Engineer: Which surface of the target does the binder cover? The target is an XRE-family helix-turn-helix transcriptional regulator from Pseudomonadaceae, and the binder is a nanobody.

Target sequence: MDLKQAFGVALRQLRNKRNLSQEDFSDISSRTYMSSLERGLKSPTIDKIQQISDVLEIHPVSIMVATYLAGNPGTTIEALFERVESDLDVVDC

Starting nanobody: EVQLQASGGGLVQPGGSLRLSCAASGISVSDYIISWYRQAPGKQREVVATILDDDYTFYQDSVEGRFTISRDMAKNTVYLQMNSLKPEDTAVYFCNAWRVFPDSAAYWGQGTQVTVSS

Folding the sequences together gives this model.
Amino acid sequence: MDLKQAFGVALRQLRNKRNLSQEDFSDISSRTYMSSLERGLKSPTIDKIQQISDVLEIHPVSIMVATYLAGNPGTTIEALFERVESDLDVVDC
Amino acid sequence: EVQLQASGGGLVQPGGSLRLSCAASGISVSDYIISWYRQAPGKQREVVATILDDDYTFYQDSVEGRFTISRDMAKNTVYLQMNSLKPEDTAVYFCNAWRVFPDSAAYWGQGTQVTVSS
Repeated sequence: MDLKQAFGVALRQLRNKRNLSQEDFSDISSRTYMSSLERGLKSPTIDKIQQISDVLEIHPVSIMVATYLAGNPGTTIEALFERVESDLDVVDC
Repeated sequence: EVQLQASGGGLVQPGGSLRLSCAASGISVSDYIISWYRQAPGKQREVVATILDDDYTFYQDSVEGRFTISRDMAKNTVYLQMNSLKPEDTAVYFCNAWRVFPDSAAYWGQGTQVTVSS
């Protein structure tokens, strides 16, 4: 699945795990925009990801991790973080 | 132990239909996201349909309107109904069960061949 679809899957799963509806995000986004995100029709901005993560009560990196796991089934969280650590060493971050 | 058994492939003429089955054991299909992938010769494996644990579905653009993914909880099985088949749908089809929560996991079934040829 493409990255927008993977984000939509991750967002829908996280929202359901928190027992939230799309309308529970009404302070930061319309229900229509939230539905478009979950359908994989829109790409959120960095600011929007932060706002969504605040409502979900998780770190914004966590939604991005879930996104990339959804986009690559069979990748473990451990393998992903191994790559992240390697990349940050290369770029001295 | 977790096993996914993909079946229902075969040879079919263009415009025909097939139903693929992915029978699961060792897990409940209700706890996982189930995806159907396909791989044509010399091509990378690509996702064609996904059903979420709440039955929400996604489709690749080229199959939307022709393919339908569904889940039967009583048989612990996920289906891919493939209608209006085209030669470009020829591939080995695989089912995959995956989740991120509560623990990340992914399991793959063996493939089943679908051939669409006149």

Analyst: It covers a mostly helical surface with adjoining loops. The nanobody's CDR2 lies against target Gln5, Val9, Arg12, Asn16 and Arg39. CDR3 meets target Leu14, Lys17, Ala66, Leu69, Ala70 and the loop residue Pro73, while the framework touches target Met1. Numbering is sequential along each chain, not an antibody scheme. All structures and changes in binding here are computed, and none is confirmed by measurement.

Engineer: Each variant is compared with the reference, the best design so far. What do Tyr56Asn and Phe58His in CDR2 do, together with Phe101Ile in CDR3?

Analyst: They are predicted to weaken binding sharply. In the reference, Tyr56 rests on target Arg12, Phe58 on Gln5, Val9 and Arg39, and Phe101 on Leu14, Lys17 and Ala66. The variant has no reliable pose. Shrinking these aromatic side chains probably removes too much buried surface, though no single replacement can be blamed.

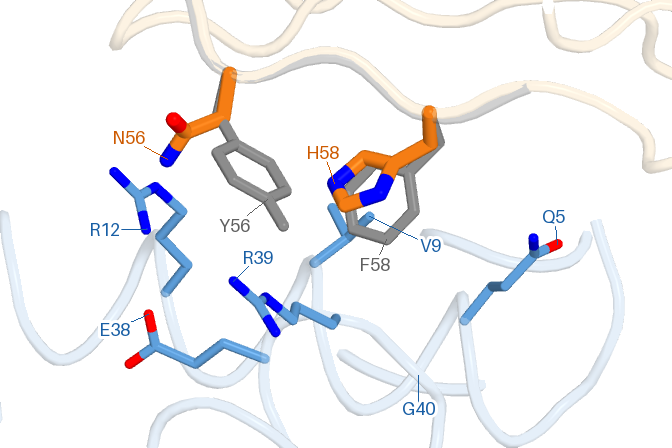
Phe58His and Tyr56Asn on the earlier pose near target Gln5, Val9, Arg12 and Arg39, with old side chains gray, new ones orange and target residues blue. Throughout, dashed lines are the polar contacts of just the one model drawn; the description keeps to bonds found in a majority of the models.

Engineer: What about Tyr56Phe, with Trp98His and Ala106Asn in CDR3?

Analyst: This variant scores above the start and becomes the reference. Phe56 keeps target Arg12 and adds Arg39. His98 touches Ala70 and Pro73 as tryptophan does, but also hydrogen-bonds to the Leu69 backbone. Asn106 stays against Pro73. The added packing and the hydrogen bond are both plausible contributors, and their shares can't be separated.

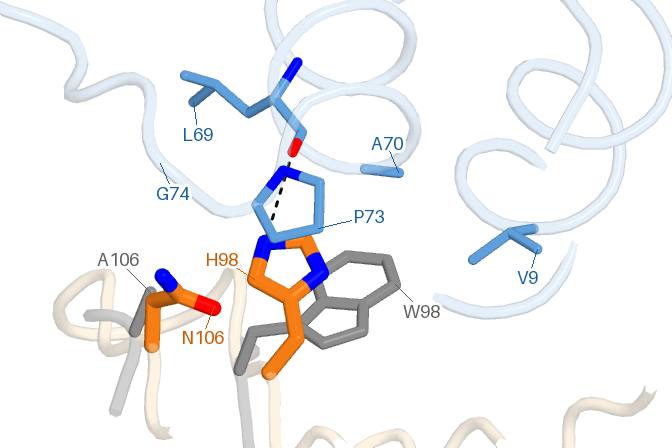
Trp98His and Ala106Asn beside target Leu69, Ala70 and Pro73.

Engineer: And Asp54Trp, Phe58Gln and Tyr59Gln, all in CDR2?

Analyst: The complex is predicted to be strongly destabilized, and its geometry is uncertain. In the reference, Asp54 forms a salt bridge with target Arg12 and a hydrogen bond with Asn16. Phe58 covers Gln5, Val9, Glu38 and Arg39, and Tyr59 grazes Gln5. Tryptophan can't supply the negative charge and glutamine is a polar substitute for a ring, so several losses may combine.

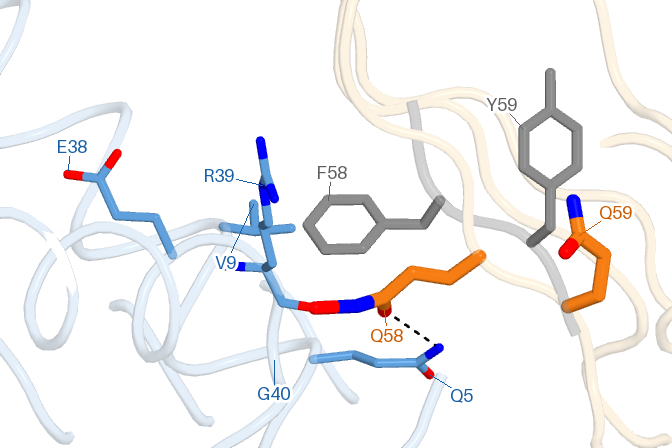
Phe58Gln and Tyr59Gln near target Gln5, Val9, Glu38 and Arg39.

Engineer: How does Leu52Phe fare alone?

Analyst: It scores far below the reference. Leu52, in CDR2, sits against target Val9, a snug pairing of aliphatic side chains. With phenylalanine, the nanobody can't be placed with confidence. I infer that a rigid ring fits poorly against this part of the helix.

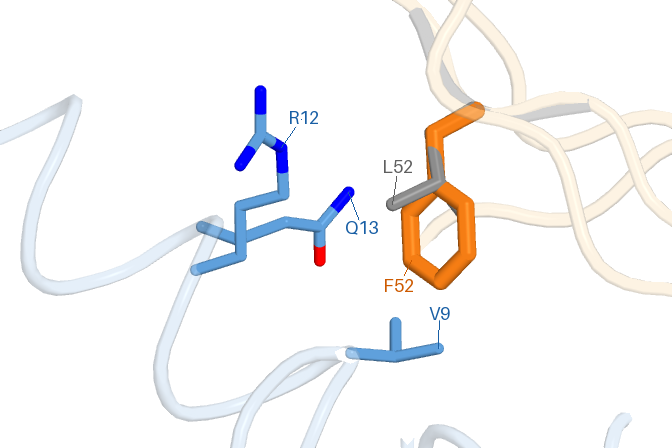
Leu52Phe laid onto the earlier pose beside target Val9, Arg12 and Gln13.

Engineer: What happens with Phe58Met?

Analyst: Predicted binding is essentially unchanged, so the reference stays. Methionine keeps target Gln5 but gives up Val9, Glu38 and Arg39, while the backbone of binder Tyr59 gains a hydrogen bond to Gln5. The ring's broad coverage appears dispensable.

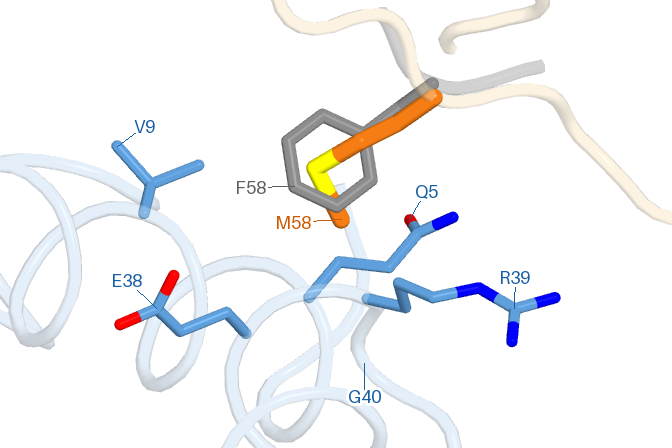
Phe58Met near target Gln5, Val9, Glu38 and Arg39.

Engineer: And Asn106Ser in CDR3?

Analyst: The variant scores level with the reference and isn't kept. Serine lies against target Pro73 just as asparagine does, suggesting that this contact doesn't need the amide.

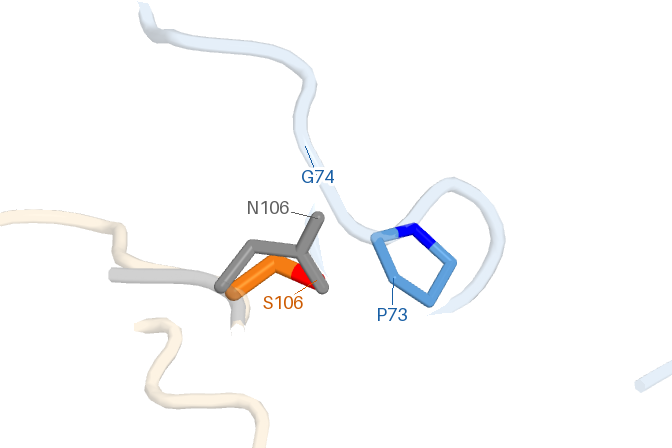
Asn106Ser beside target Pro73 and Gly74.

Engineer: What comes of combining Asp54Gln, His98Trp and Asn106Met?

Analyst: A large weakening of binding is predicted, with no dependable pose. Glutamine lacks the charge that pairs Asp54 with target Arg12, tryptophan undoes the change that brings the Leu69 backbone bond, and methionine puts a longer chain by Pro73. The starting design accommodates Trp98, so I suspect the lost charge, but this variant doesn't isolate it.

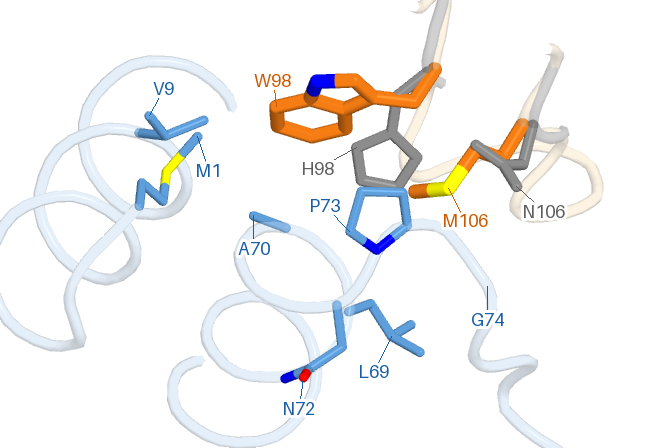
His98Trp and Asn106Met laid onto the earlier pose near target Leu69, Ala70 and Pro73.

Engineer: How about Ile33Leu in CDR1, with Leu52Met and Phe56Trp?

Analyst: Together they score about the same as the reference, which stands. Ile33 only brushes target Val9 and Gln13, whereas leucine settles against Val9. Met52 extends from Val9 to Arg12 and Gln13, and Trp56 retains Arg12 and Arg39. Binder Asn106 also gains a hydrogen bond to the Pro73 backbone. Flexible methionine may fit where phenylalanine doesn't, but the extra contacts bring no net predicted benefit.

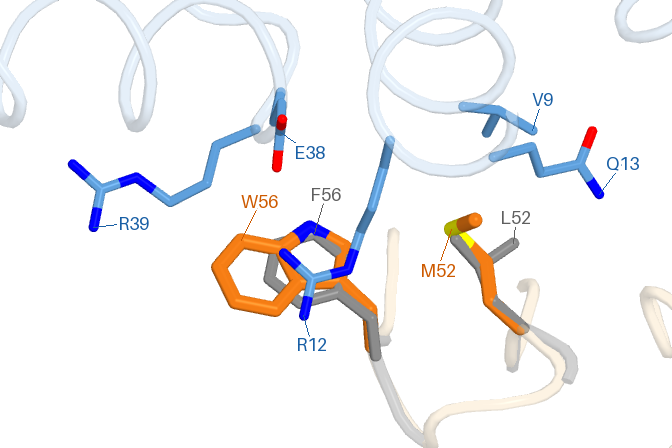
Phe56Trp and Leu52Met near target Val9, Arg12, Gln13 and Arg39.

Engineer: What does Ile33Arg do?

Analyst: It is predicted to destabilize the complex. Arginine trades the light contact with target Val9 and Gln13 for Met1 and a hydrogen bond to the Ala70 backbone. Meanwhile, binder His98 loses its bond to Leu69, and both His98 and Val100 lose their packing against Ala70. The long, charged side chain seems to intrude on CDR3's site.

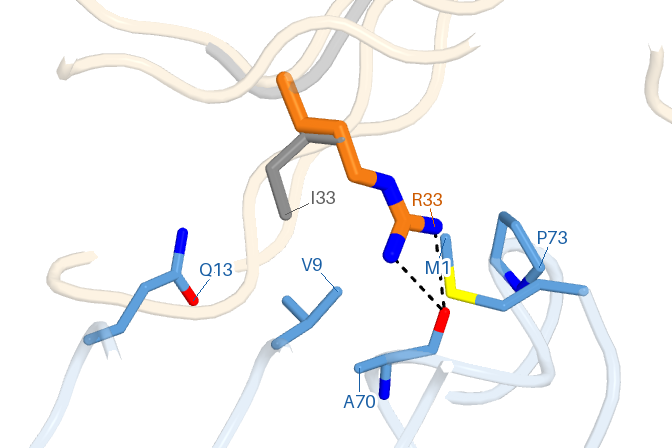
Ile33Arg among target Met1, Val9, Gln13 and Ala70.

Engineer: And Phe58Tyr with His98Ile and Phe101Ile?

Analyst: That combination scores below the reference. Tyr58 adds hydrogen bonds to the backbone of target Val9 and Glu38, but Ile98 keeps only Ala70, losing Pro73 and the Leu69 bond. Ile101 retains Leu14 without Lys17 or Ala66. The CDR3 losses may outweigh both the new bonds and some added packing elsewhere, though tyrosine's own effect is unknown.

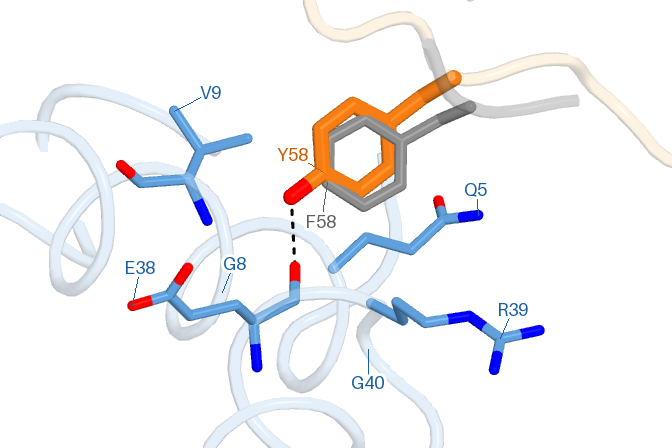
Phe58Tyr near target Gln5, Val9, Glu38 and Arg39.

Engineer: What is the outcome for Phe58Val?

Analyst: No appreciable change in binding is predicted, and the reference holds. Of the ring's partners, valine keeps only target Gln5, and elsewhere binder Asn106 picks up Gly74. Even a small hydrophobic side chain seems adequate here.

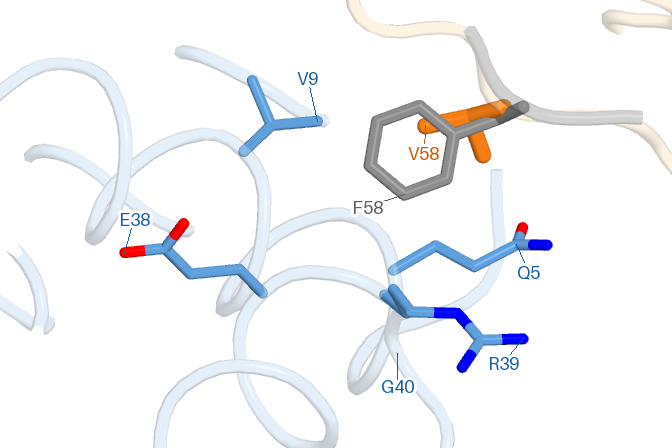
Phe58Val beside target Gln5, Val9 and Arg39.

Engineer: And Phe58Leu?

Analyst: Leucine is predicted to strengthen binding, and this variant becomes the reference. It lies against target Arg39, releasing Gln5, Val9 and Glu38, and the binder's Tyr59 backbone bonds to Gln5. That bond also appears with methionine, so it can't be the whole explanation. Leucine's shape may suit the aliphatic stem of Arg39 while leaving room for the bond.

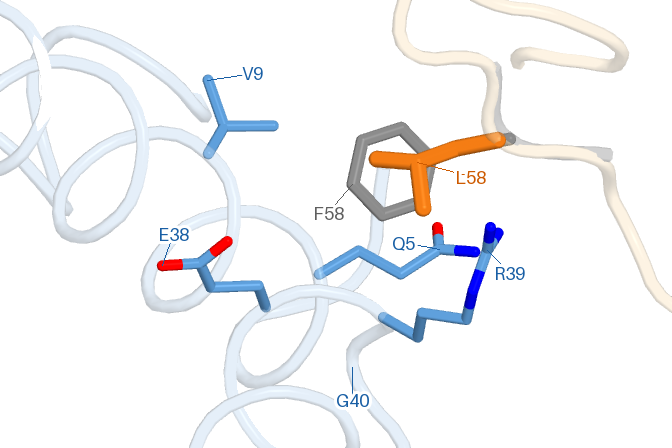
Leu58 replacing phenylalanine near target Gln5, Glu38 and Arg39.

Engineer: From there, what does Leu58Asn do?

Analyst: It scores below the leucine reference. Asparagine is similar in size but polar, and it only skims target Gln5, Glu38 and Arg39 instead of resting on Arg39. With the earlier variants, this suggests that hydrophobic character matters more than bulk at this position.

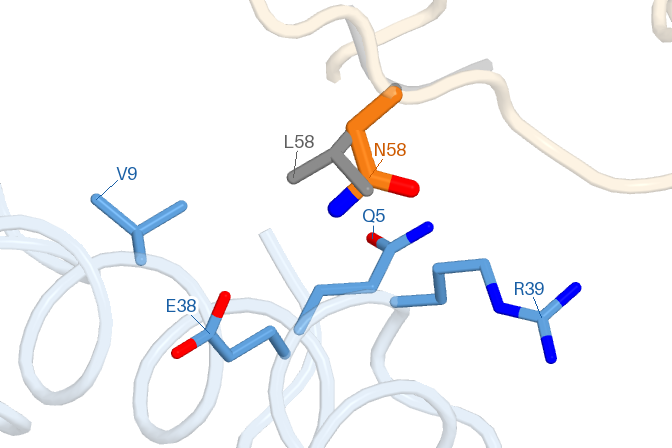
Leu58Asn near target Gln5, Glu38 and Arg39.

Engineer: How does Asp54Pro compare?

Analyst: The prediction is weaker binding. Proline makes no lasting target contact, so the links from this position to Arg12 and Asn16 vanish. Binder Asp53 takes over the Arg12 salt bridge and Ile33 meets Val9, but Leu52 slips from Val9 to Gln13 and Phe56 loses Arg39. The substitute bridge apparently doesn't make up for this, and proline's constraint on the backbone may add to the cost.

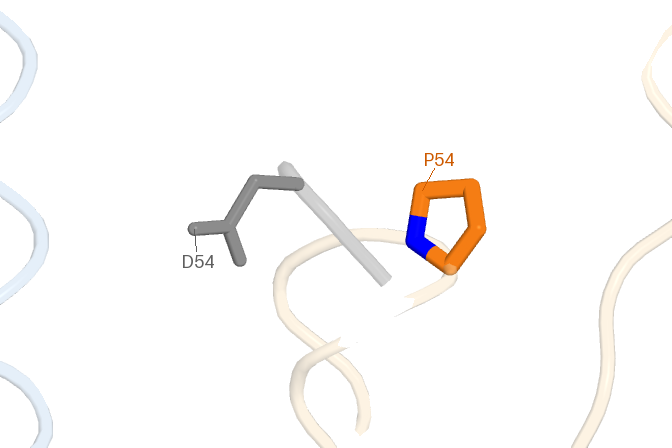
Asp54Pro, with the old binder laid onto the new pose and no target residue close enough to draw.

Engineer: What about Val100Ile in CDR3?

Analyst: This replacement is predicted to stabilize the complex and is carried forward. Valine touches target Leu69 and Ala70, and isoleucine also reaches Ala66. Binder His98 shifts its backbone hydrogen bond from Leu69 to Ala70 and no longer packs against Ala70. The extra carbon probably fills this hydrophobic patch more completely.

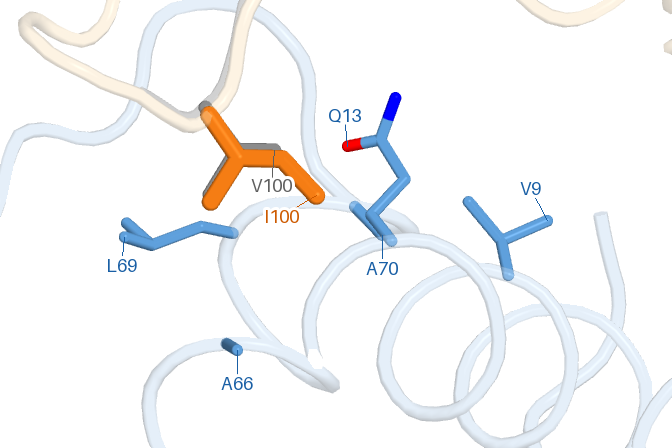
Val100Ile against target Ala66, Leu69 and Ala70.

Engineer: And Asp31Ser and Ile34Val in CDR1, with Arg99Ser in CDR3?

Analyst: The variant scores on a par with the reference and isn't adopted. None of these positions touches the target consistently, before or after, which fits the neutral result.

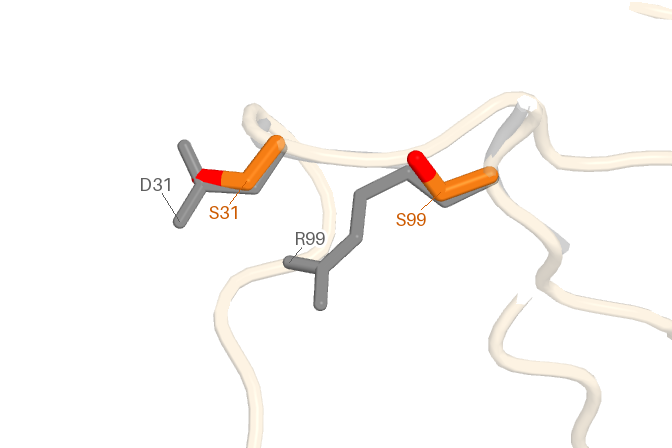
Asp31Ser and Arg99Ser, with no target residue close enough to draw.

Engineer: What does Ile33Pro do?

Analyst: It is predicted to weaken binding. In the current reference, Ile33 rests against target Gln13, which proline hardly reaches. Binder His98 regains packing against Ala70 but loses its hydrogen bond there. As with arginine, a change in CDR1 seems to disturb how CDR3 sits.

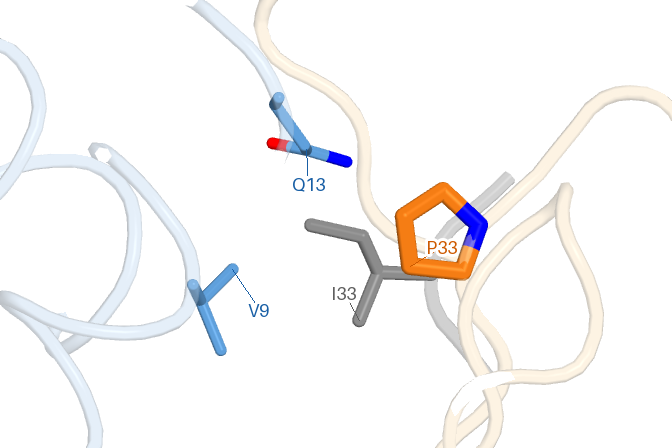
Ile33Pro near target Val9 and Gln13.

Engineer: Which design is best overall?

Analyst: The one carrying Tyr56Phe, Phe58Leu, Trp98His, Val100Ile and Ala106Asn. It scores far above the start, and its interface is predicted with confidence.

Final nanobody: EVQLQASGGGLVQPGGSLRLSCAASGISVSDYIISWYRQAPGKQREVVATILDDDFTLYQDSVEGRFTISRDMAKNTVYLQMNSLKPEDTAVYFCNAHRIFPDSANYWGQGTQVTVSS

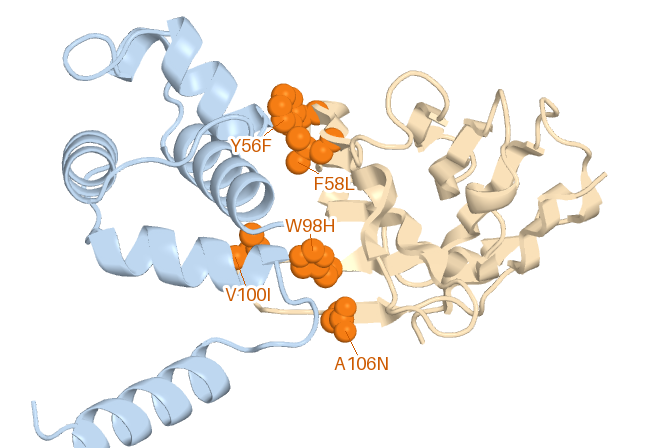
The whole final complex, with the target pale blue, the binder pale orange and side chains that differ from the start as orange spheres.

Engineer: So what does this target want from a binder?

Analyst: In CDR2, the predictions favor Asp54 to pair with target Arg12 and Asn16, and a non-aromatic hydrophobic residue such as Leu52 against Val9. They also favor an aromatic residue at 56 across Arg12 and Arg39, and leucine at 58 against Arg39.

In CDR3, they favor Ile100 on the target's Ala66, Leu69 and Ala70 patch. His98, bonding to the target backbone, and Phe101, against Leu14 and Lys17, look worth keeping, although neither is changed alone. Asparagine or serine serves at 106 beside target Pro73. In CDR1, position 33 seems to suit an aliphatic side chain that leaves CDR3 undisturbed.

The predictions argue against phenylalanine at 52, asparagine at 58, arginine or proline at 33, and giving up the aspartate at 54. They reward well-fitting side chains more than added bulk or a longer list of contacts.